Nanobody variants against a C-GCAxxG-C-C family protein from Oscillospiraceae

Target sequence: MLEKRCVDYFGQDHNCSMSTFHGGCDEWGVSPCDQTMCVMRGYGGGFGCGNVCGALTGAIAALAAYYIRDPQQRSEAFSQAAAGVVADFKQAFGSEMCADIAPRYKSQGRRCDEVVALTARLMEKYKK

Starting nanobody, numbered sequentially along the chain: EVQLVESGGGLVQAGGSLRLSCVASGIDISDDIMAWYRQPPGNERDWVATIGSSLTFYADSVKGRFTVSRDNAKNTLYLQMNSLEPEDTATYYCWDLLTSIWGQGTLVTVSS

A model of the two together, with the target as the first chain:
Amino acid sequence: MLEKRCVDYFGQDHNCSMSTFHGGCDEWGVSPCDQTMCVMRGYGGGFGCGNVCGALTGAIAALAAYYIRDPQQRSEAFSQAAAGVVADFKQAFGSEMCADIAPRYKSQGRRCDEVVALTARLMEKYKK
Amino acid sequence: EVQLVESGGGLVQAGGSLRLSCVASGIDISDDIMAWYRQPPGNERDWVATIGSSLTFYADSVKGRFTVSRDNAKNTLYLQMNSLEPEDTATYYCWDLLTSIWGQGTLVTVSS
């Protein structure tokens, strides 16, 4: 189950970006190499500075890894899925930015597990 | 067919209160993520509040004045608006994550 995979990774040595990316890859039978995982770590914490939420960037990366088979390929299916995930994410939280979202959870004594879980539900909703 | 129908809008004096309802049909909102938005006249749609599985979030401009809640048995999302200010004048919309649809909106006018 995609949500459980992503949240389980977040509970271990994965940041939010690695969690949604790796969980999506596992669910869809994509095998990322170590270098790809290093790249995904760089997107956590909103690029380390509170920018775009890592859960969202990891989700987009997993969708890309599923749909795009050739670096020169354009994929309408990927573009549509990504647009849906981004739009719904922004509607659910009022923002895509880690600096806006994370403090809401921190102020309630929690980590962003619910953001990772919701993002996984969006990945499943839009992946065709 | 999935629908979200807002109601409860109207004219109210500053300092007053109003309760908005968003009735869902065609889906079960029990596990849904739902949000309220508002569009002031001549402006973009602004996020107001979100209700998740166990937590609620509010825009800074409405914290302490607005409360989002839901009644799963009635399949209805609520927005309790207290201490209303003229700046709260807007059309209020509900949105749900399961289907990504919007309601048609309900107009709230706060007179000074």

All structures and binding outcomes described here were computed, not measured.

Trial 1. S54L replaced a CDR2 serine that only grazed the target's Arg110 and Glu114. Introducing it left predicted affinity about the same. Leucine only brushed Glu114, so its larger side chain probably found little to bind. The starting design remained the baseline.

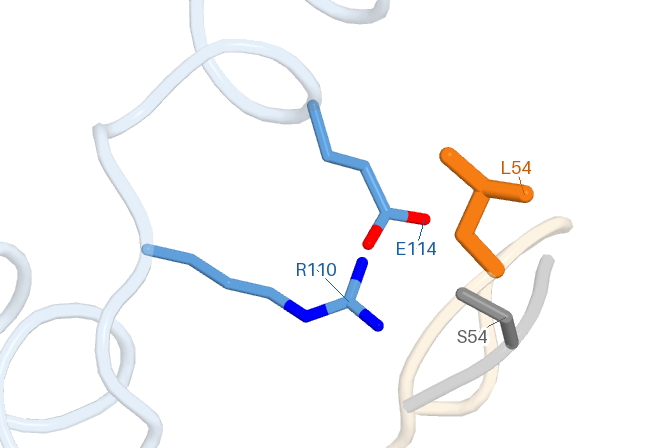
S54L near target Arg110 and Glu114, with the old side chain gray, the new one orange and target residues blue. Only one of the repeated predictions is pictured each time, with dashes for its possible hydrogen bonds; the discussion ignores those that don't recur across predictions.

Trial 2. L97F changed a CDR3 leucine that rested against the target's helical Leu118 and Leu122 and hydrogen-bonded through its backbone to Lys125. The predicted effect on affinity was strongly detrimental. No reliable binding pose emerged. The ring may have been crowded in this setting, where the binder's Ile33 also touched Leu118.

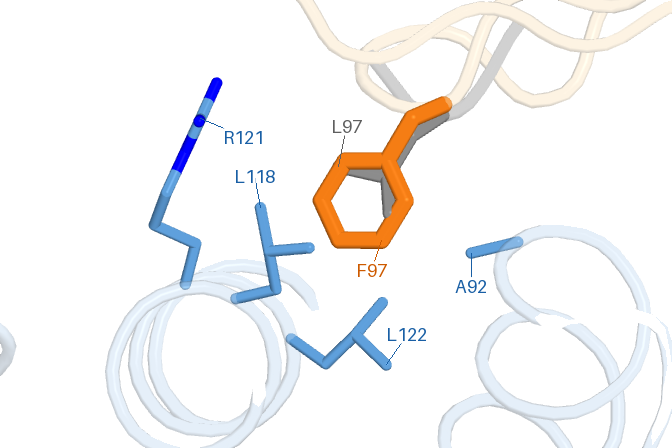
L97F with target Ala92, Leu118, Arg121 and Leu122.

Trial 3. I33P/L55N altered the CDR1 isoleucine on the target's Leu118 and a CDR2 leucine lying against its Tyr105, Gln108 and Arg110. The pair was predicted to destabilize binding greatly. The complex could not be modelled confidently. Proline constrains the backbone and asparagine gives up nonpolar surface, so either could have been responsible.

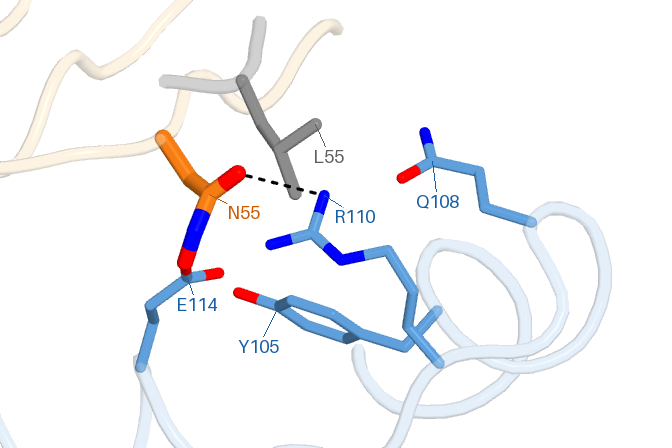
L55N with target Tyr105, Gln108, Arg110 and Glu114.

Trial 4. W95H replaced the CDR3 tryptophan that covered the target's Asp88, Gln91 and Ala92. With this edit, affinity was expected to decrease. Histidine barely reached Gln91, and the pose shifted. Binder Tyr37 lost its hydrogen bond to the Gln91 side chain, Phe57 left Arg104, and Leu97 left Leu122. The broad indole probably helped seat the whole interface.

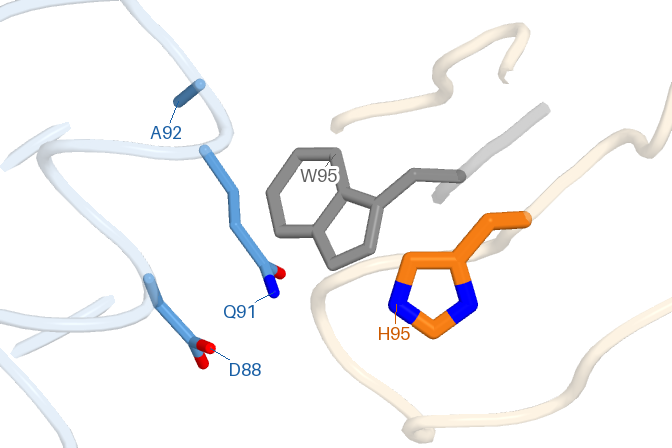
W95H with target Asp88, Gln91 and Ala92.

Trial 5. L55M/F57Y changed the CDR2 leucine on the target's Tyr105, Gln108 and Arg110, along with the phenylalanine against its Arg104 and Tyr105. When both were put into the binder, predicted affinity fell. The pose was uncertain. Methionine's flexibility or tyrosine's hydroxyl may have suited this patch poorly, but the effects were not separated.

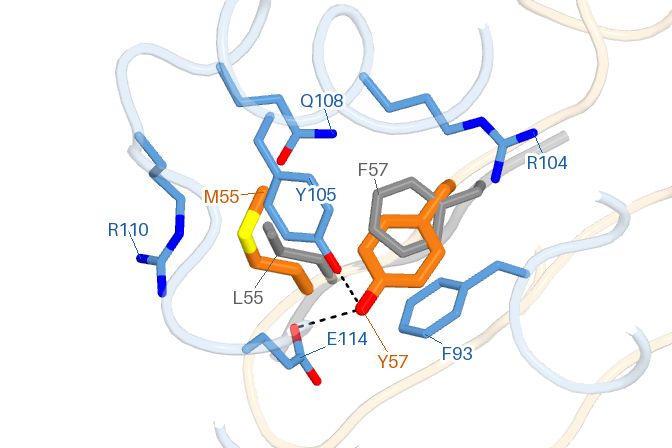
L55M/F57Y with target Phe93, Arg104, Tyr105, Gln108 and Arg110.

Trial 6. L98F replaced a CDR3 leucine whose contact was a backbone hydrogen bond to the target's Lys125. Introducing it sharply lowered predicted affinity. No dependable pose was found. A backbone bond does not explain a side-chain preference, though the bulky ring may have disturbed the loop.

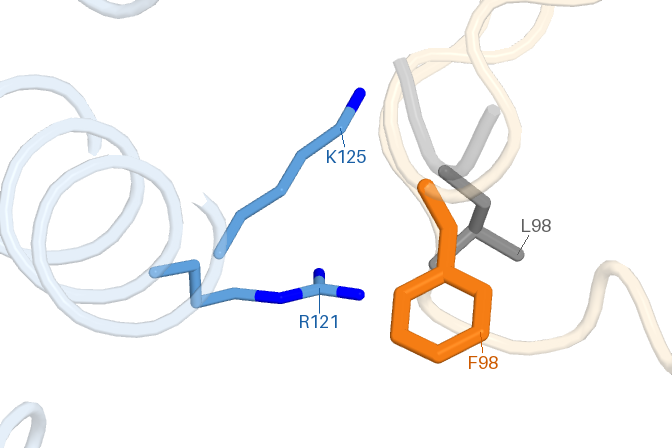
L98F with target Arg121 and Lys125.

Trial 7. S100D changed the CDR3 serine that hydrogen-bonded to the target's Asp88, Lys125 and Tyr126. Its computed effect on affinity was severely detrimental. The binder could not be placed with confidence. Aspartate is larger, lacks serine's donor hydroxyl and would bring negative charge beside Asp88, all plausible costs in a close polar network.

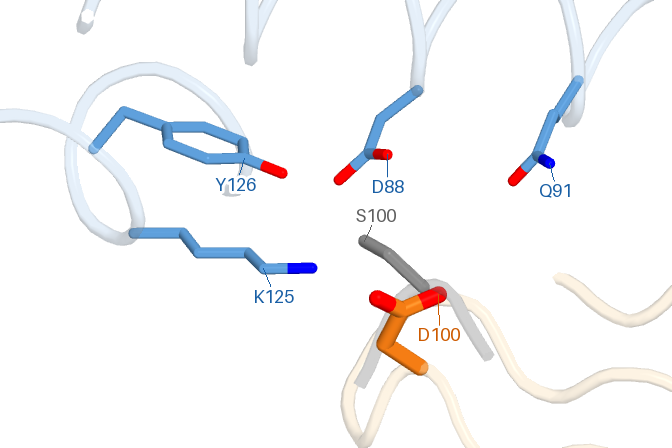
S100D with target Asp88, Lys125 and Tyr126.

Trial 8. L97D replaced the CDR3 leucine on the target's Leu118 and Leu122. The prediction was a large destabilization of binding. No credible pose resulted. Burying a carboxylate against leucines would probably cost hydration without supplying a polar partner.

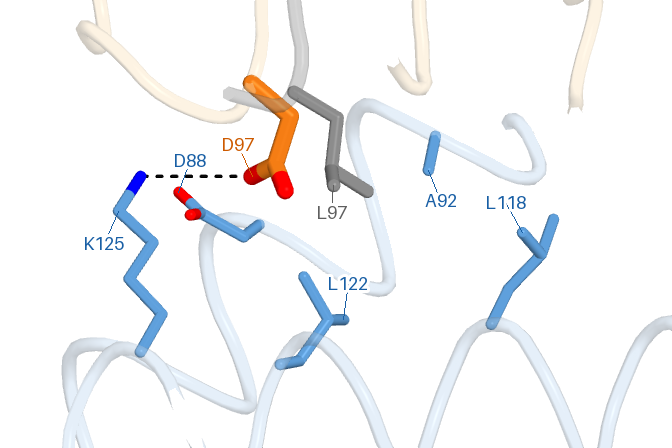
L97D with target Ala92, Leu118, Leu122 and Lys125.

Trial 9. I33Y changed the CDR1 isoleucine touching the target's Leu118. With tyrosine there, affinity was expected to drop. The ring contacted Leu118 and Arg121, and the residue hydrogen-bonded to the Glu114 backbone. However, binder Tyr37 lost its bond to the Gln91 side chain, and Ser100 its bond to Tyr126. Accommodating the extra bulk apparently cost more elsewhere than it gained locally.

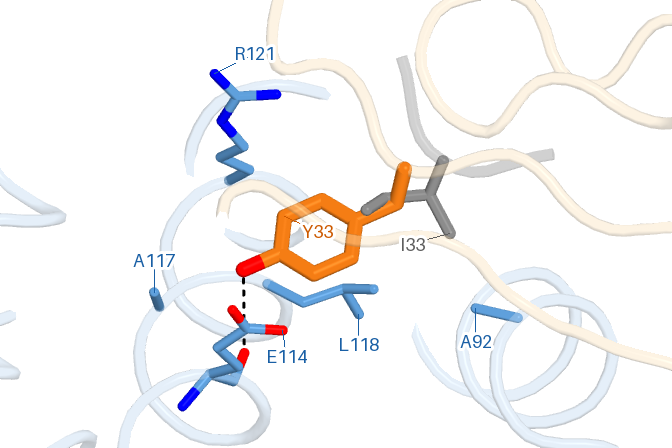
I33Y with target Glu114, Leu118 and Arg121.

Trial 10. D31E lengthened a CDR1 aspartate whose backbone hydrogen-bonded to the target's Arg121. When it was put into the binder, predicted affinity held roughly steady. Glutamate kept both the backbone bond and the charge, which probably explained the tolerance. The edit was not carried forward.

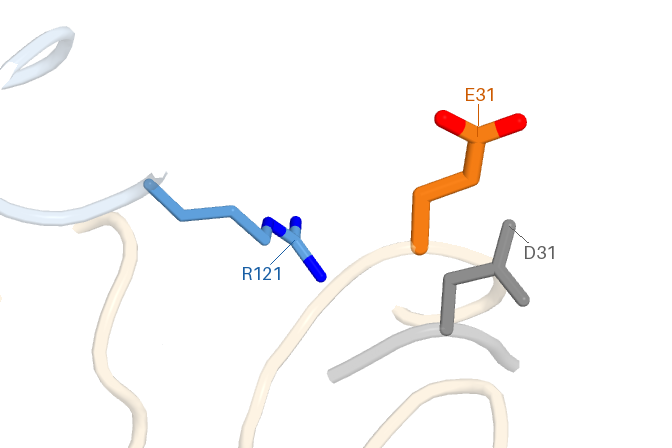
D31E with target Arg121.

Trial 11. L55F/F57Y again changed the CDR2 residues that lay along the target's Arg104, Tyr105, Gln108 and Arg110. Introducing the pair greatly lowered predicted affinity. The modelled pose was unreliable. Neighbouring rings may have crowded this surface. F57Y was shared with trial 5 but never tried alone, so its part remained uncertain.

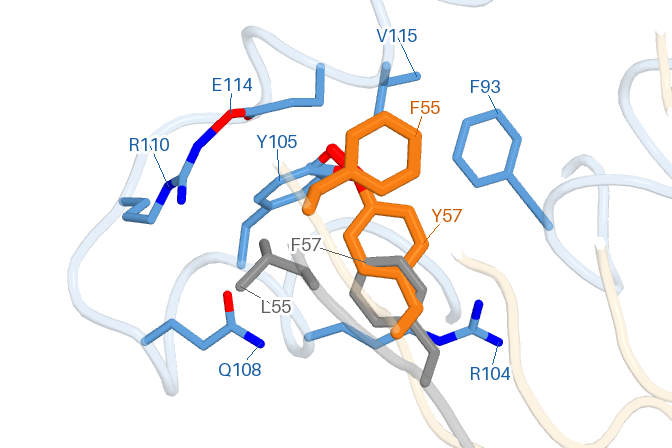
L55F/F57Y with target Phe93, Arg104, Tyr105, Gln108 and Arg110.

Trial 12. T99R replaced a CDR3 threonine in slight contact with the target's Lys125. The predicted effect on affinity was highly detrimental. No convincing complex emerged. So light a contact explained little, although arginine could have repelled Lys125 or altered the loop.

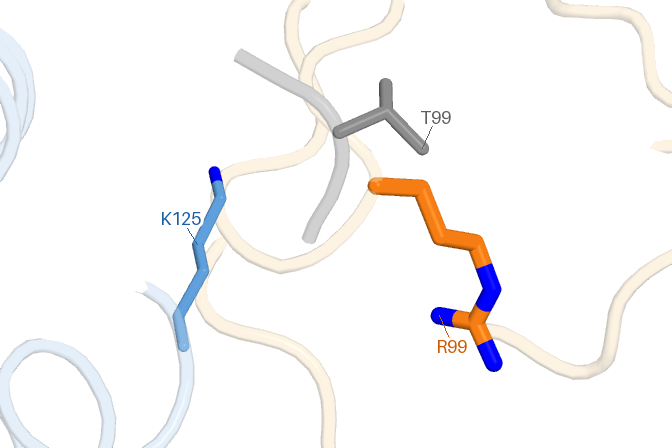
T99R with target Lys125.

Trial 13. F57L replaced the CDR2 phenylalanine against the target's Arg104 and Tyr105. It was predicted to stabilize binding. Leucine kept those contacts and also reached Phe93, suggesting that a smaller, branched nonpolar side chain fitted between these helical residues better than a flat ring. This variant became the baseline.

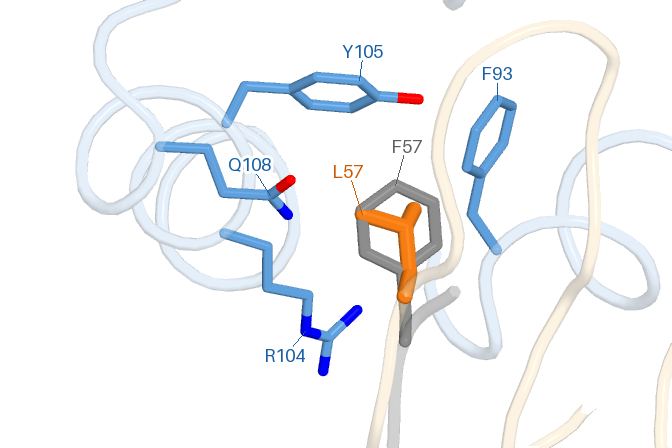
F57L with target Phe93, Arg104 and Tyr105.

Trial 14. I33V/L97F changed the CDR1 isoleucine and CDR3 leucine that shared the target's Leu118, the latter also touching Leu122. With both edits, affinity was expected to increase over the baseline. Val33 stayed on Leu118, while Phe97 retained the leucine's contacts and added Ala92 and Arg121. Binder Asp31 lost its backbone bond to Arg121, and Leu57 left Phe93. Valine may have made room for the ring that fared poorly in trial 2, but F57L was also present and I33V was never tried alone. Both edits joined the baseline.

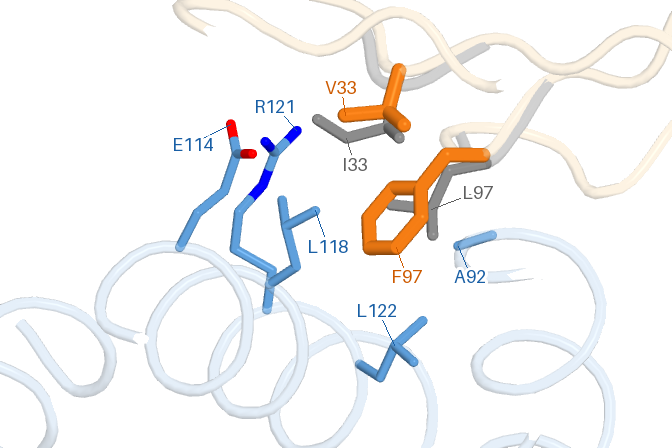
I33V/L97F with target Ala92, Leu118, Arg121 and Leu122.

Trial 15. L98V shortened the CDR3 leucine whose backbone bonded to the target's Lys125. When it was put into the baseline, predicted affinity rose. Valine made the same bond, so the contacts did not explain the gain. Together with L98F, this suggested that the loop preferred a compact side chain here. The edit was carried forward.

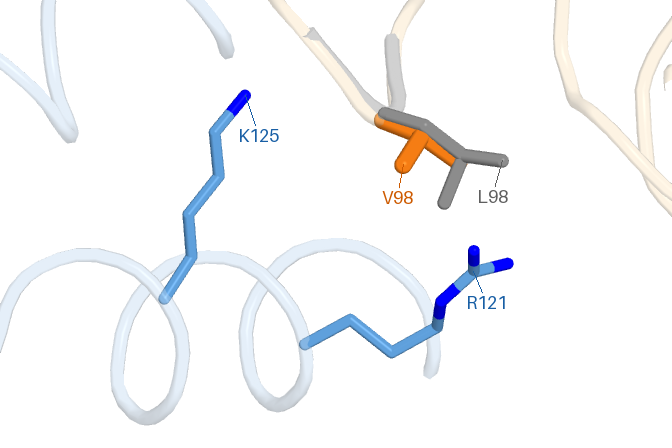
L98V with target Arg121 and Lys125.

Trial 16. S100T added a methyl group to the CDR3 serine bonded to the target's Asp88, Lys125 and Tyr126. Introducing it lowered predicted affinity far below the baseline. No trustworthy pose remained. Since threonine retains a hydroxyl, this result and S100D suggested that the site required serine's small size as well as its chemistry.

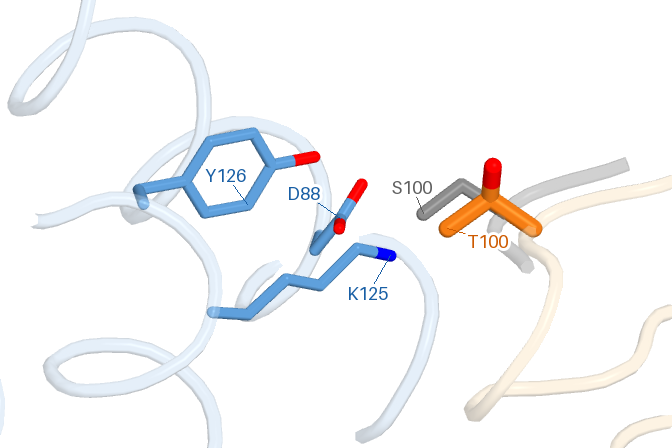
S100T with target Asp88, Lys125 and Tyr126.

Trial 17. S54Y/F97E changed a CDR2 serine, now backbone-bonded to the target's Glu114, and the CDR3 ring spanning its Ala92, Leu118, Arg121 and Leu122. The computed effect on affinity was strongly detrimental. The pose could not be established. A charge on the nonpolar patch was a plausible cause, as with L97D, but tyrosine could also have contributed.

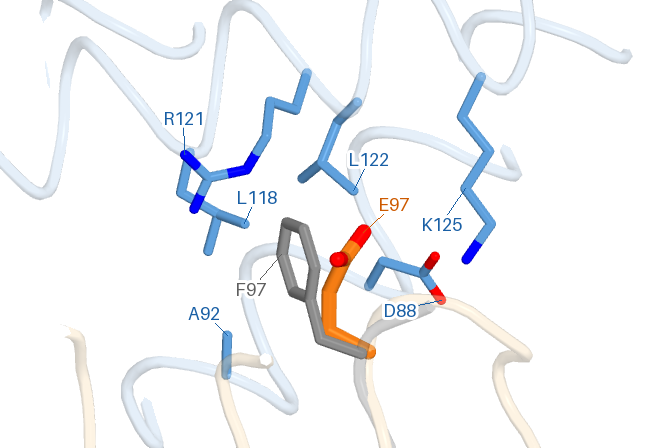
S54Y/F97E, shown at position 97 with target Ala92, Leu118, Arg121 and Leu122.

The best design was the trial 15 variant, carrying I33V/F57L/L97F/L98V. It was predicted to bind far better than the start, with a confidently modelled interface.

Final sequence: EVQLVESGGGLVQAGGSLRLSCVASGIDISDDVMAWYRQPPGNERDWVATIGSSLTLYADSVKGRFTVSRDNAKNTLYLQMNSLEPEDTATYYCWDFVTSIWGQGTLVTVSS

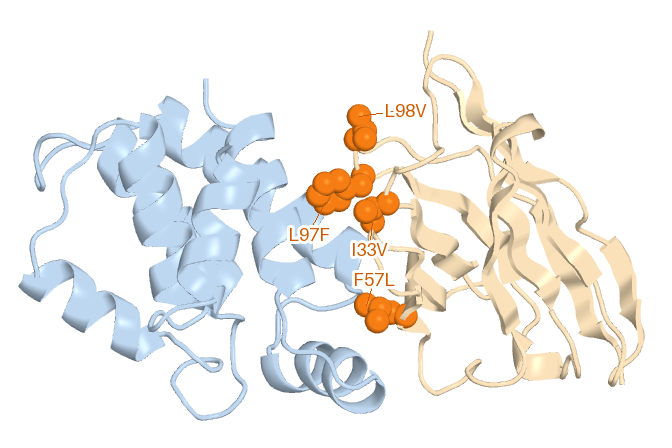
The final complex, with the target pale blue, the binder pale orange and side chains that differ from the start as orange spheres.

Against this largely helical site, the predictions favored closely fitted nonpolar side chains. Binder Phe97, accompanied by the small Val33, covered the patch around the target's Leu118 and Leu122. Leucines at binder positions 55 and 57 suited the surface from Arg104 to Arg110, and the large ring of Trp95 was preferred to histidine over Asp88, Gln91 and Ala92. Binder Tyr37, Trp47, Thr50 and Trp102 engaged the target from Lys90 to Gly94 but were never varied.

The favored polar anchor was binder Ser100, bonded to the target's Asp88, Lys125 and Tyr126. It was supported by backbone bonds from positions 97 and 98 to Lys125, with a compact valine preferred at 98, and from positions 53 and 54 to Glu114. D31E and S54L made little difference. The predictions argued against acidic residues at binder position 97, rings at 33 or 98, arginine at 99 and even slight enlargement at 100. They also favored judging neighbouring side chains together, since Phe97 was disfavored in the starting design yet belonged to the best one.